Reshaping a nanobody against an MmcQ/YjbR family protein

The surface this nanobody covers, on an MmcQ/YjbR family DNA-binding protein from Bacteroidales, spans a helix rich in charged side chains, a short helical segment bearing leucine and alanine, and the neighbouring strands and loops. Every structure here is predicted, and every binding outcome is inferred from those predictions rather than measured.

Target sequence: MVIFTESLNIEEVRDYCLAKPFVTEDMPFGDGYVTFRIAGKIFCCLPLARGRIVQLKWNPDEFDDVVETYSYVCQAWHWHKRHMIQFDFDESPIPDSVVQMLIDRSYQYVKGRLTKRQKAELGL

Starting nanobody: EVQLVESGGGQVETGGSLRLSCQASGSTSSIYLMAWFRQRPGKEREFVATIWSRSGTTTYGSSVKGRFTISRDNAKSTVYLQMNSLKPEDTAVYYCYALAKRGRSWGQGTQVTVSS

Computed backbone of the complex, before any changes:
């Protein structure tokens, strides 16, 4: 199982996002961004034309901690400061468990910020 | 590295069809997806269609959905773009793109011209 001893590839990131409850995929910007949403809210983007990059919506109160903890995590391009992080598989190997944990935290952050009506509509 | 060669461009009348081909060579086993982008005159390069290597899942830009079809032949390391119901606004240079483990590659582009 040689493939599973390396970092998740970009299609595996896509599959991981889509496997989460209530997630939809679209390409809204015309520039090759694949976006993953819960109740219409973005939690993850893949800017495919720019490389093997994953961008994640982030709690701004936790931004300094995550970028200080993981040297390969930084502010995402073209998003509001502190509200979106990114990492690039071409810059650094990243453990699979860290990739999944970062995606999970992003998903949970966005899910937790859904309105009461949105949560009720999803049975949350 | 991955090298990409497009073919099939040309001139066609409104309502016509063309099929573009893109043959990949080099480290093709590491390709995660192949895609078509285009650059219309005076515009930025824009996404047209993609096909993911493992799943074969396809996604289209809104302006071409229902008219264009991306497909592949893995034995030939080739992707195709079948373009039907062509409009003058589809006039562009069409670029093949591959995203792979070792980086990304662009083709040189092929011109498609749709006349009134």
């Amino acid at each position: 199982m040689v493939i599973f001893t390396e970092s998740l590839n970009i299609e595996e990131v896509r599959d991981y996002c889509l496997a989460k409850p209530f997630v939809t995929e679209d390409m809204p910007f015309g520039d090759g961004y694949v976006t993953f949403r819960i109740a219409g809210k973005i939690f993850c983007c893949l800017p495919l034309a720019r490389g093997r990059i994953v961008q994640l919506k982030w709690n701004p109160d936790e931004f300094d901690d995550v970028v200080e903890t993981y040297s390969y995590v930084c502010q995402a391009w073209h998003w509001h400061k502190r509200h979106m992080i990114q990492f690039d598989f071409d810059e650094s190997p990243i453990p699979d468990s860290v990739v999944q944990m970062l995606i999970d935290r992003s998903y949970q952050y966005v899910k937790g910020r859904l309105t009461k009506r949105q949560k009720a509509e999803l049975g949350l | 590295e991955v090298q990409l060669v497009e073919s099939g461009g040309g001139q066609v009348e409104t309502g016509g069809s063309l099929r573009l081909s893109c043959q990949a060579s080099g480290s093709t086993s590491s390709i995660y997806l192949m895609a078509w982008f285009r650059q219309r005159p005076g515009k930025e390069r824009e996404f047209v269609a993609t096909i993911w290597s493992r799943s074969g899942t396809t996604t289209y830009g809104s302006s071409v959905k229902g008219r264009f079809t991306i497909s592949r032949d893995n034995a030939k390391s080739t992707v195709y773009l079948q373009m039907n119901s062509l409009k003058p606004e589809d006039t562009a240079v069409y670029y093949c793109y591959a995203l792979a483990k070792r980086g990304r590659s662009w083709g040189q582009g092929t011109q498609v011209t749709v006349s009134s």

Numbering runs sequentially along each chain and follows no antibody scheme. At the start, the binder's CDR2 loop meets the helix carrying target Glu11 and Arg14, while CDR3 lies along target Leu48 to Arg52. CDR1 reaches target Asn9, Leu48 and Arg52, and framework phenylalanines cover target Met27, Gly32 and Ala49. Each variant is built from, and compared with, the baseline, meaning the best design so far.

1. The swap p.Arg104Gly removes a CDR3 side chain that rests against target Arg50 and hydrogen-bonds to its backbone. Computed binding goes down. Glycine makes no lasting contact, and although binder Trp106 now meets target Ala49, that apparently does not replace the arginine's hold.

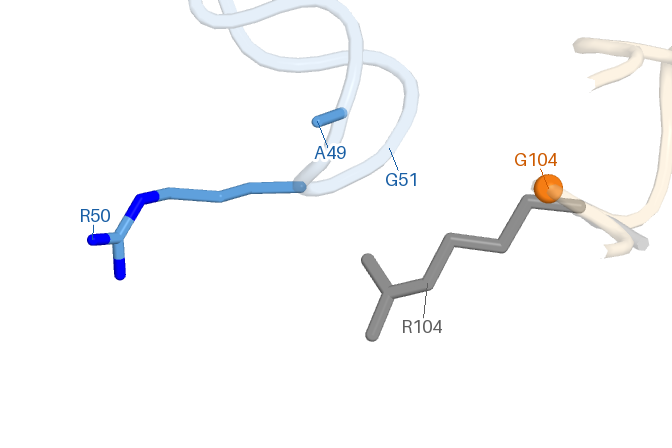
The swap p.Arg104Gly beside target Ala49, Arg50 and Gly51, with the old side chain gray, the new one orange and target residues blue. These views use one predicted model apiece and draw its polar contacts as dashes; the text goes by what most predictions agree on, which may be fewer bonds.

2. In CDR1, p.Leu33Glu puts an acid in place of a leucine that lies against target Leu48. Computed binding drops sharply, and the nanobody can no longer be placed reliably. A likely reason is the cost of stripping water from a charge beside a hydrophobic partner.

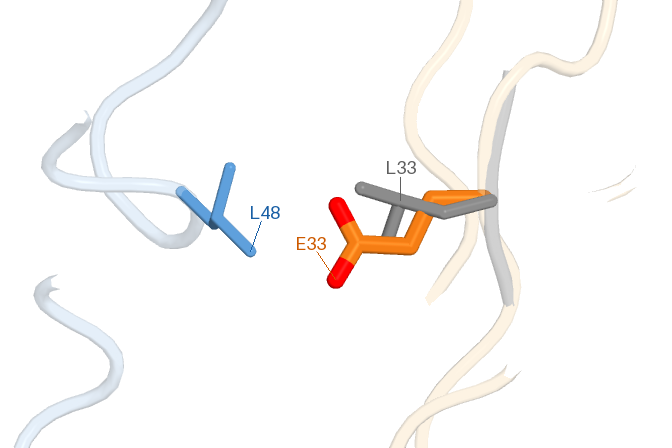
The swap p.Leu33Glu near target Leu48, overlaid on the baseline pose.

3. The variant p.Trp52Tyr/p.Ala100Leu alters a CDR2 tryptophan touching target Ile10, Glu11, Arg14 and Leu48, and a CDR3 alanine grazing target Arg52. The result is a large fall in computed binding, with no dependable pose. Tyrosine may be too small to span both target helices, though the added leucine could also be responsible.

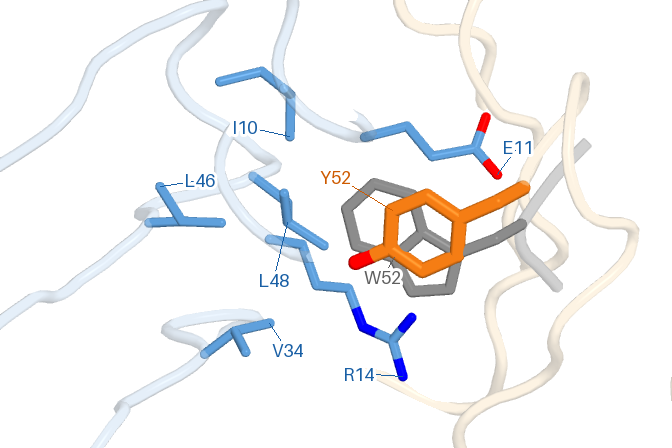
The swap p.Trp52Tyr among target Ile10, Glu11, Arg14 and Leu48.

4. With p.Ser53Asp, an acid replaces a CDR2 serine that only brushes target Glu11. Computed binding stays about level, and the baseline keeps serine. The aspartate forms a backbone hydrogen bond to target Glu11, and binder Arg104 reaches target Gly51. Backbone bonding needs no particular side chain, which may explain the tolerance.

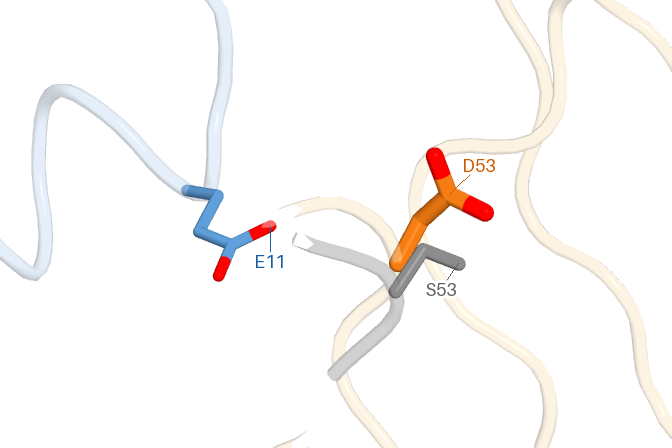
The swap p.Ser53Asp next to target Glu11.

5. Nearby, p.Ser55Trp replaces a serine that hydrogen-bonds to target Glu11 through both backbone and side chain. Computed binding goes down steeply. The pose is too uncertain to read, but losing a small hydroxyl suited to the target's carboxylate is a plausible cause.

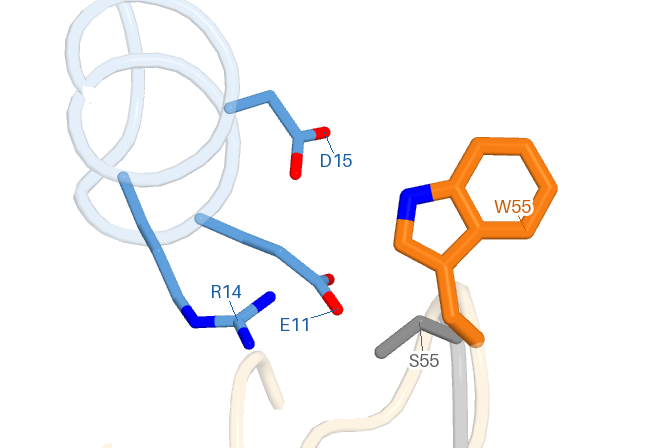
The swap p.Ser55Trp with target Glu11, Arg14 and Asp15.

6. In CDR3, p.Lys101Glu/p.Arg104Trp reverses the charge of a lysine that forms a salt bridge with target Glu6 and a backbone hydrogen bond to target Arg52. It also replaces the arginine holding target Arg50. Computed binding declines. The nanobody shifts, leaving the glutamate skimming target Leu48 and Ala49 and the tryptophan against target Asp31, Gly32 and Ala49, while binder Leu33 loses target Leu48. New contacts, including a hydrogen bond from binder Trp52 to target Glu25, seem not to repay the losses.

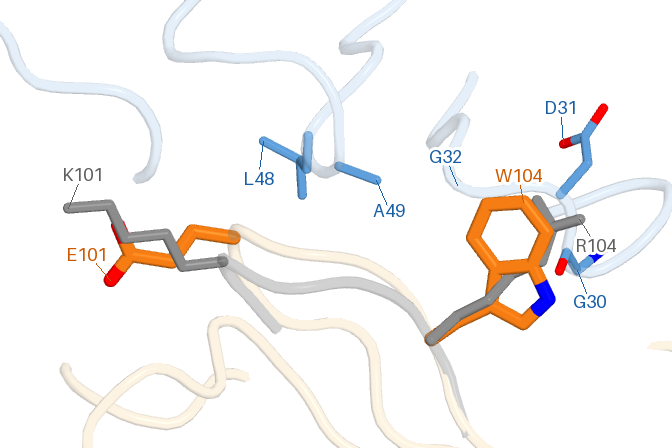
The swaps p.Lys101Glu/p.Arg104Trp near target Asp31, Gly32, Leu48 and Ala49, with the old binder overlaid on the new pose.

7. The pair p.Tyr32Lys/p.Thr57Tyr changes a CDR1 tyrosine lying on target Asn9 and Arg52 and a CDR2 threonine lying on target Arg14. Computed binding falls far, and no trustworthy pose emerges. The lysine might be repelled by target Arg52, or the new ring might crowd target Arg14.

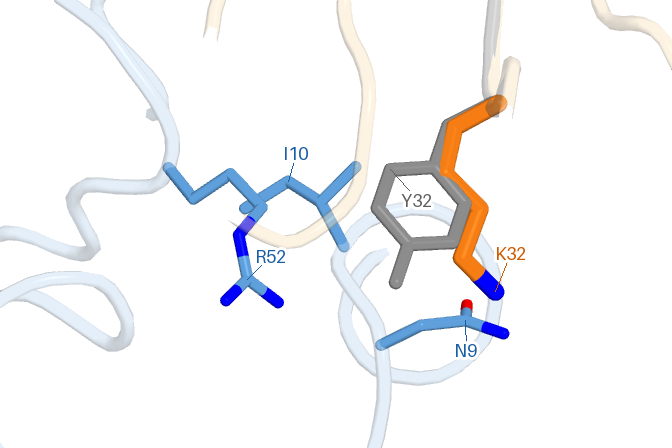
The swap p.Tyr32Lys near target Asn9, Ile10 and Arg52, overlaid on the baseline pose.

8. In p.Ser55Asp/p.Gly103Lys, charges replace the serine bonded to target Glu11 and a CDR3 glycine in faint contact with target Asp90. A large drop in computed binding follows, leaving the placement uncertain. Aspartate facing glutamate suggests repulsion, but the lysine's share is unknown.

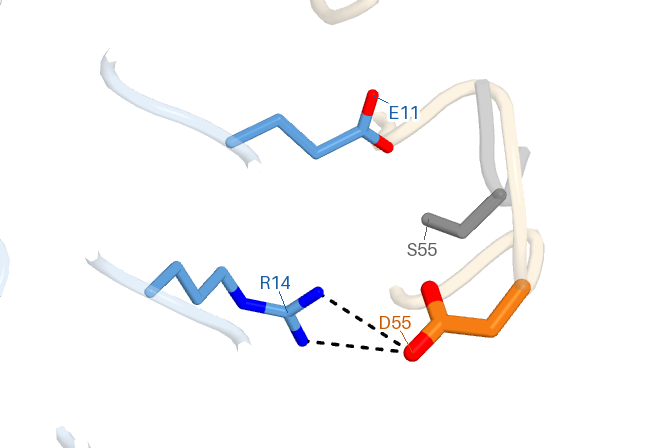
The swap p.Ser55Asp beside target Glu11 and Arg14.

9. The variant p.Thr57Asp/p.Ala100Gly changes the threonine against target Arg14 and the alanine grazing target Arg52. Computed binding goes up, and both swaps enter the baseline. Aspartate keeps the packing and adds a salt bridge to target Arg14. Glycine still only grazes target Arg52, to which binder Lys101 loses its backbone bond. The charge pair is the likeliest benefit, although neither swap is tested alone.

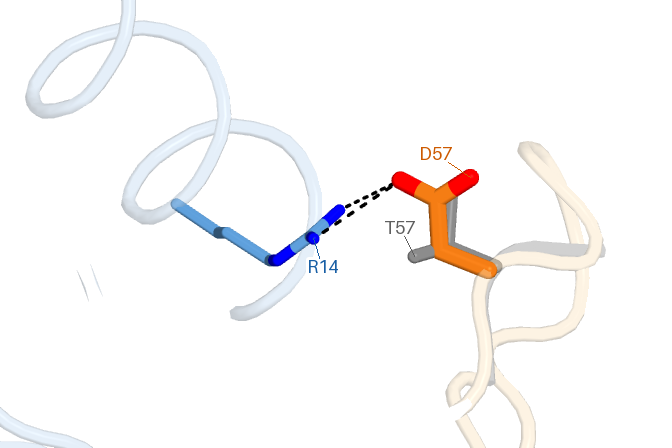
The swap p.Thr57Asp beside target Arg14.

10. On its own, p.Trp52Ser removes the broad ring contacting target Ile10, Glu11, Arg14 and Leu48. Computed binding plunges, with no reliable pose. This isolates the tryptophan's importance, which probably comes from covering nonpolar surface that serine cannot reach.

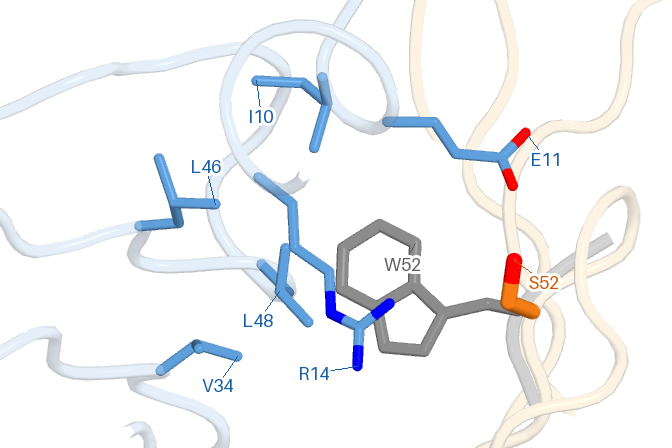
The swap p.Trp52Ser among target Ile10, Glu11, Arg14 and Leu48, overlaid on the baseline pose.

11. The pair p.Arg54Gln/p.Arg104Tyr replaces two arginines. Binder Arg54 touches target Glu11 and now forms salt bridges with target Glu12 and Asp15, while binder Arg104 bonds to the backbone of target Ala49 and Arg50. Computed binding goes down by a wide margin. Glutamine keeps the packing and backbone bond at target Glu11, and tyrosine keeps the packing against target Arg50 and Gly51. The salt bridges and the CDR3 arginine's hydrogen bonds vanish, suggesting that packing cannot substitute for them.

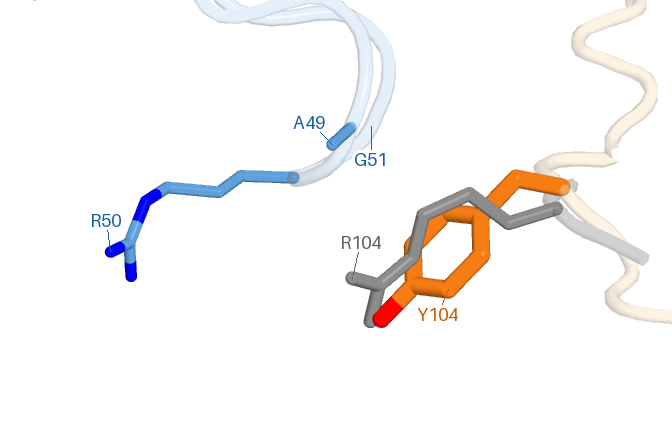
The swap p.Arg104Tyr with target Ala49, Arg50 and Gly51.

12. Next, p.Ser55Asn/p.Leu99Arg alters a serine that in this baseline just skims target Glu11 and Arg14, and a CDR3 leucine nestled against target Leu48, Gly51 and Arg52. Computed binding is much lower, and the pose is unresolved. Arginine may be a poor match for a site bordered by leucine and another arginine, though the asparagine could contribute.

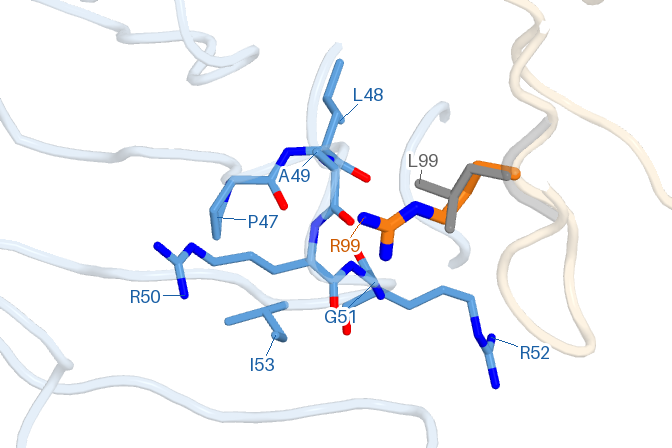
The swap p.Leu99Arg along target Pro47 to Ile53, overlaid on the baseline pose.

13. The swap p.Thr59Arg lengthens a CDR2 residue that touches target Met27. Computed binding rises, making this the baseline. Arginine keeps that contact and forms a salt bridge with target Glu25, while binder Ser53 gains a backbone bond to target Glu11. These gains appear to outweigh the like charge of target Arg14 close by.

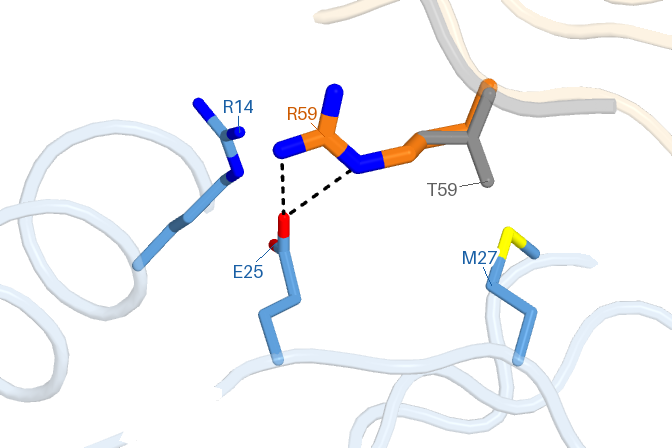
The swap p.Thr59Arg with target Arg14, Glu25 and Met27.

14. The variant p.Tyr32Asn/p.Arg59Gln shrinks the tyrosine now touching target Asn9, Ile10, Glu11 and Arg52, and replaces the arginine just paired with target Glu25. Computed binding goes up, and both swaps are carried forward. Asparagine sits against target Asn9 and Ile10, while glutamine hydrogen-bonds to target Glu25 and still touches target Met27. Binder Ser55 regains a hydrogen bond to target Glu11, and binder Arg54 moves a salt bridge from target Glu12 to Glu11. Reaching target Glu25 without repelling target Arg14 may help, but the swaps' effects cannot be separated.

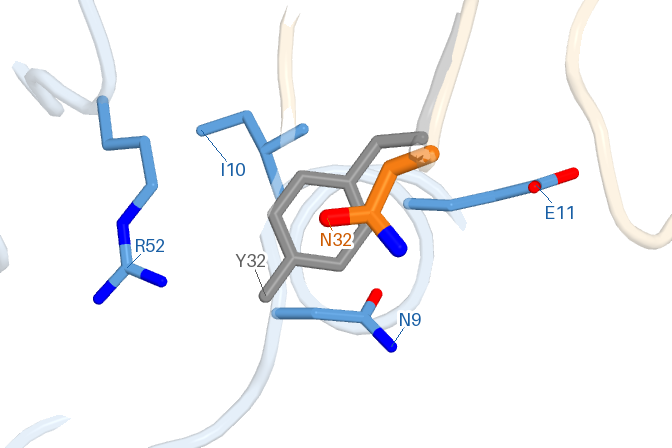
The swap p.Tyr32Asn with target Asn9, Ile10, Glu11 and Arg52.

15. With p.Gln59Tyr/p.Gly100Tyr, rings replace the glutamine at target Glu25 and Met27 and the glycine near target Arg52. Computed binding goes down. Binder Tyr59 preserves the glutamine's contacts, and binder Tyr100 hardly engages the target. However, target Glu11 loses its backbone bond from binder Ser53 and its salt bridge with binder Arg54, so the extra bulk may unsettle CDR2.

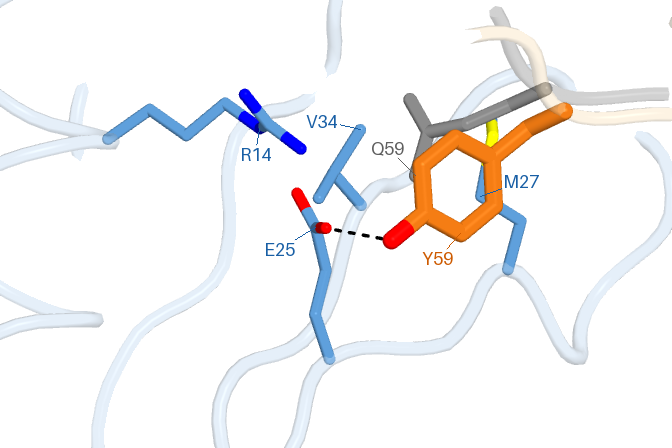
The swap p.Gln59Tyr among target Arg14, Glu25, Met27 and Val34.

16. The pair p.Leu33Gln/p.Leu99Asn puts amides in place of the leucines that share target Leu48. Computed binding falls steeply. Glutamine scarcely reaches that residue, asparagine retains only target Arg52, and binder Arg54 loses its bridge to target Glu11. Despite some new contacts elsewhere, polar groups seem a poor cover for this hydrophobic spot.

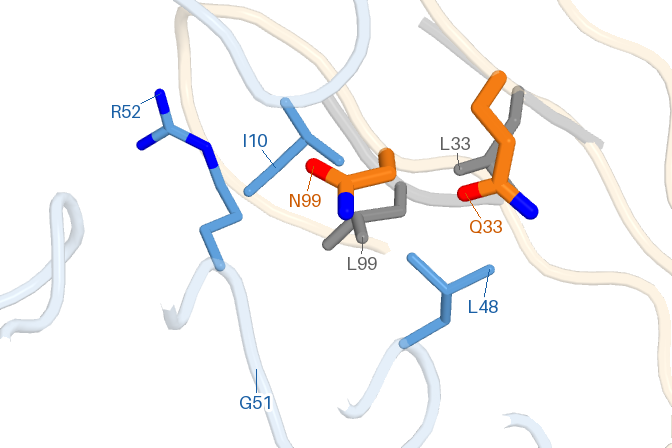
The swaps p.Leu33Gln/p.Leu99Asn with target Ile10, Leu48, Gly51 and Arg52.

17. In CDR2, p.Ser55Trp/p.Asp57Trp replaces the serine bonded to target Glu11 and the aspartate paired with target Arg14. There is a large loss of computed binding. Binder Trp55 keeps the backbone bond and hydrogen-bonds to target Asp15, and binder Trp57 leans on target Arg14. The rings therefore find room, and the likelier cost is polar: the serine's side-chain bond, the aspartate's salt bridge and the bridge from binder Arg54 to target Glu11 all disappear.

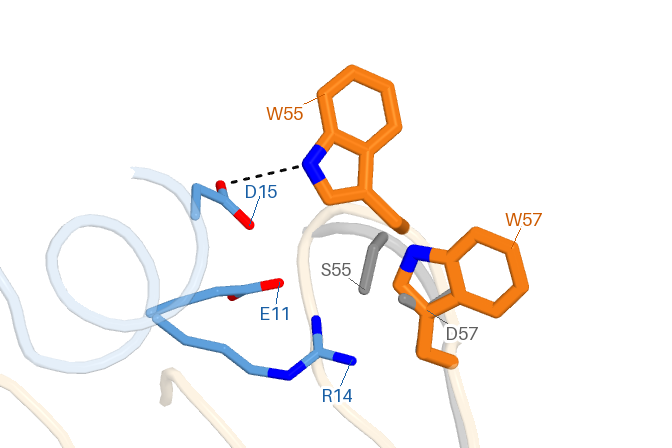
The swaps p.Ser55Trp/p.Asp57Trp beside target Glu11, Arg14 and Asp15.

18. The variant p.Leu33Ala/p.Leu99Gly trims both leucines on target Leu48, the latter also touching target Gly51 and Arg52. Computed binding goes down sharply. Neither replacement holds a stable contact, and binder Arg54 loses its bridge to target Glu11, though binder Gly100 gains a backbone bond to target Arg52. With no polar side chain introduced, lost hydrophobic packing is the simplest explanation.

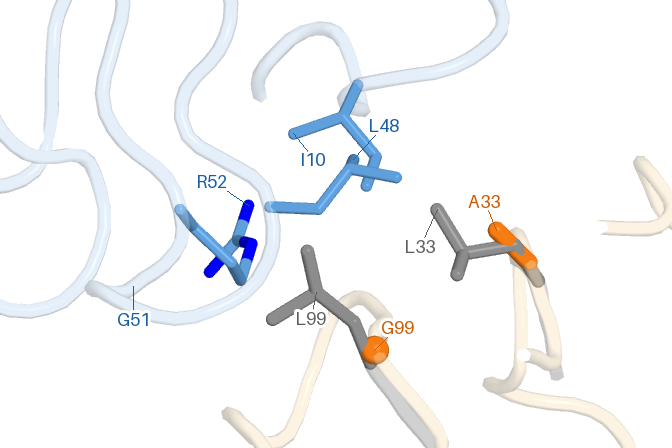
The swaps p.Leu33Ala/p.Leu99Gly with target Ile10, Leu48, Gly51 and Arg52.

19. The swap p.Gly103Phe adds a ring where glycine brushes target Asp90. Computed binding is essentially unchanged, and the baseline stands. Phenylalanine likewise makes only glancing contact, suggesting a peripheral position. Binder Arg102 gains packing and a backbone bond with target Asp90, and binder Lys101 meets target Arg52, but the contacts do not explain why no benefit follows.

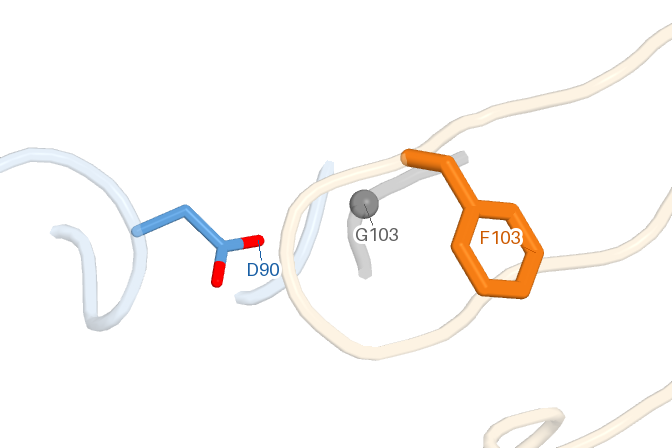
The swap p.Gly103Phe near target Asp90.

The best design is variant 14, carrying p.Tyr32Asn/p.Thr57Asp/p.Thr59Gln/p.Ala100Gly relative to the start. Its computed binding is far above that of the starting nanobody, and its interface is predicted with confidence.

Final nanobody: EVQLVESGGGQVETGGSLRLSCQASGSTSSINLMAWFRQRPGKEREFVATIWSRSGDTQYGSSVKGRFTISRDNAKSTVYLQMNSLKPEDTAVYYCYALGKRGRSWGQGTQVTVSS

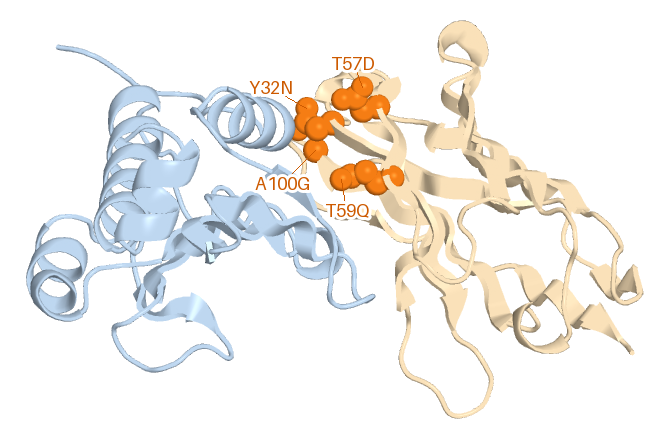
The whole final complex, with the target pale blue, the binder pale orange and side chains that differ from the start as orange spheres.

For this target, the predictions favor a hydrophobic centre surrounded by matched polar groups. Binder Leu33, Trp52 and Leu99 gather around target Leu48, and every variant that shrinks them or makes them polar loses much computed binding. Binder Phe37, Phe47 and Tyr97 extend that surface, though no swap tests them.

Along the charged helix, the favored binder residues are Arg54 facing target Glu11 and Asp15, a small Ser55 bonding to target Glu11, and an acidic Asp57 facing target Arg14. Binder position 59 suits a long, flexible polar side chain that reaches target Glu25 while touching target Met27, with neutral glutamine faring best in combination with binder Asn32. In CDR3, the predictions favor keeping binder Lys101 near target Glu6 and binder Arg104 on the backbone of target Ala49 and Arg50. Binder positions 53 and 103 each tolerate a swap without gain. The changes to avoid are those that thin the hydrophobic centre, put charge into it, or trade the surrounding salt bridges and hydrogen bonds for aromatic bulk.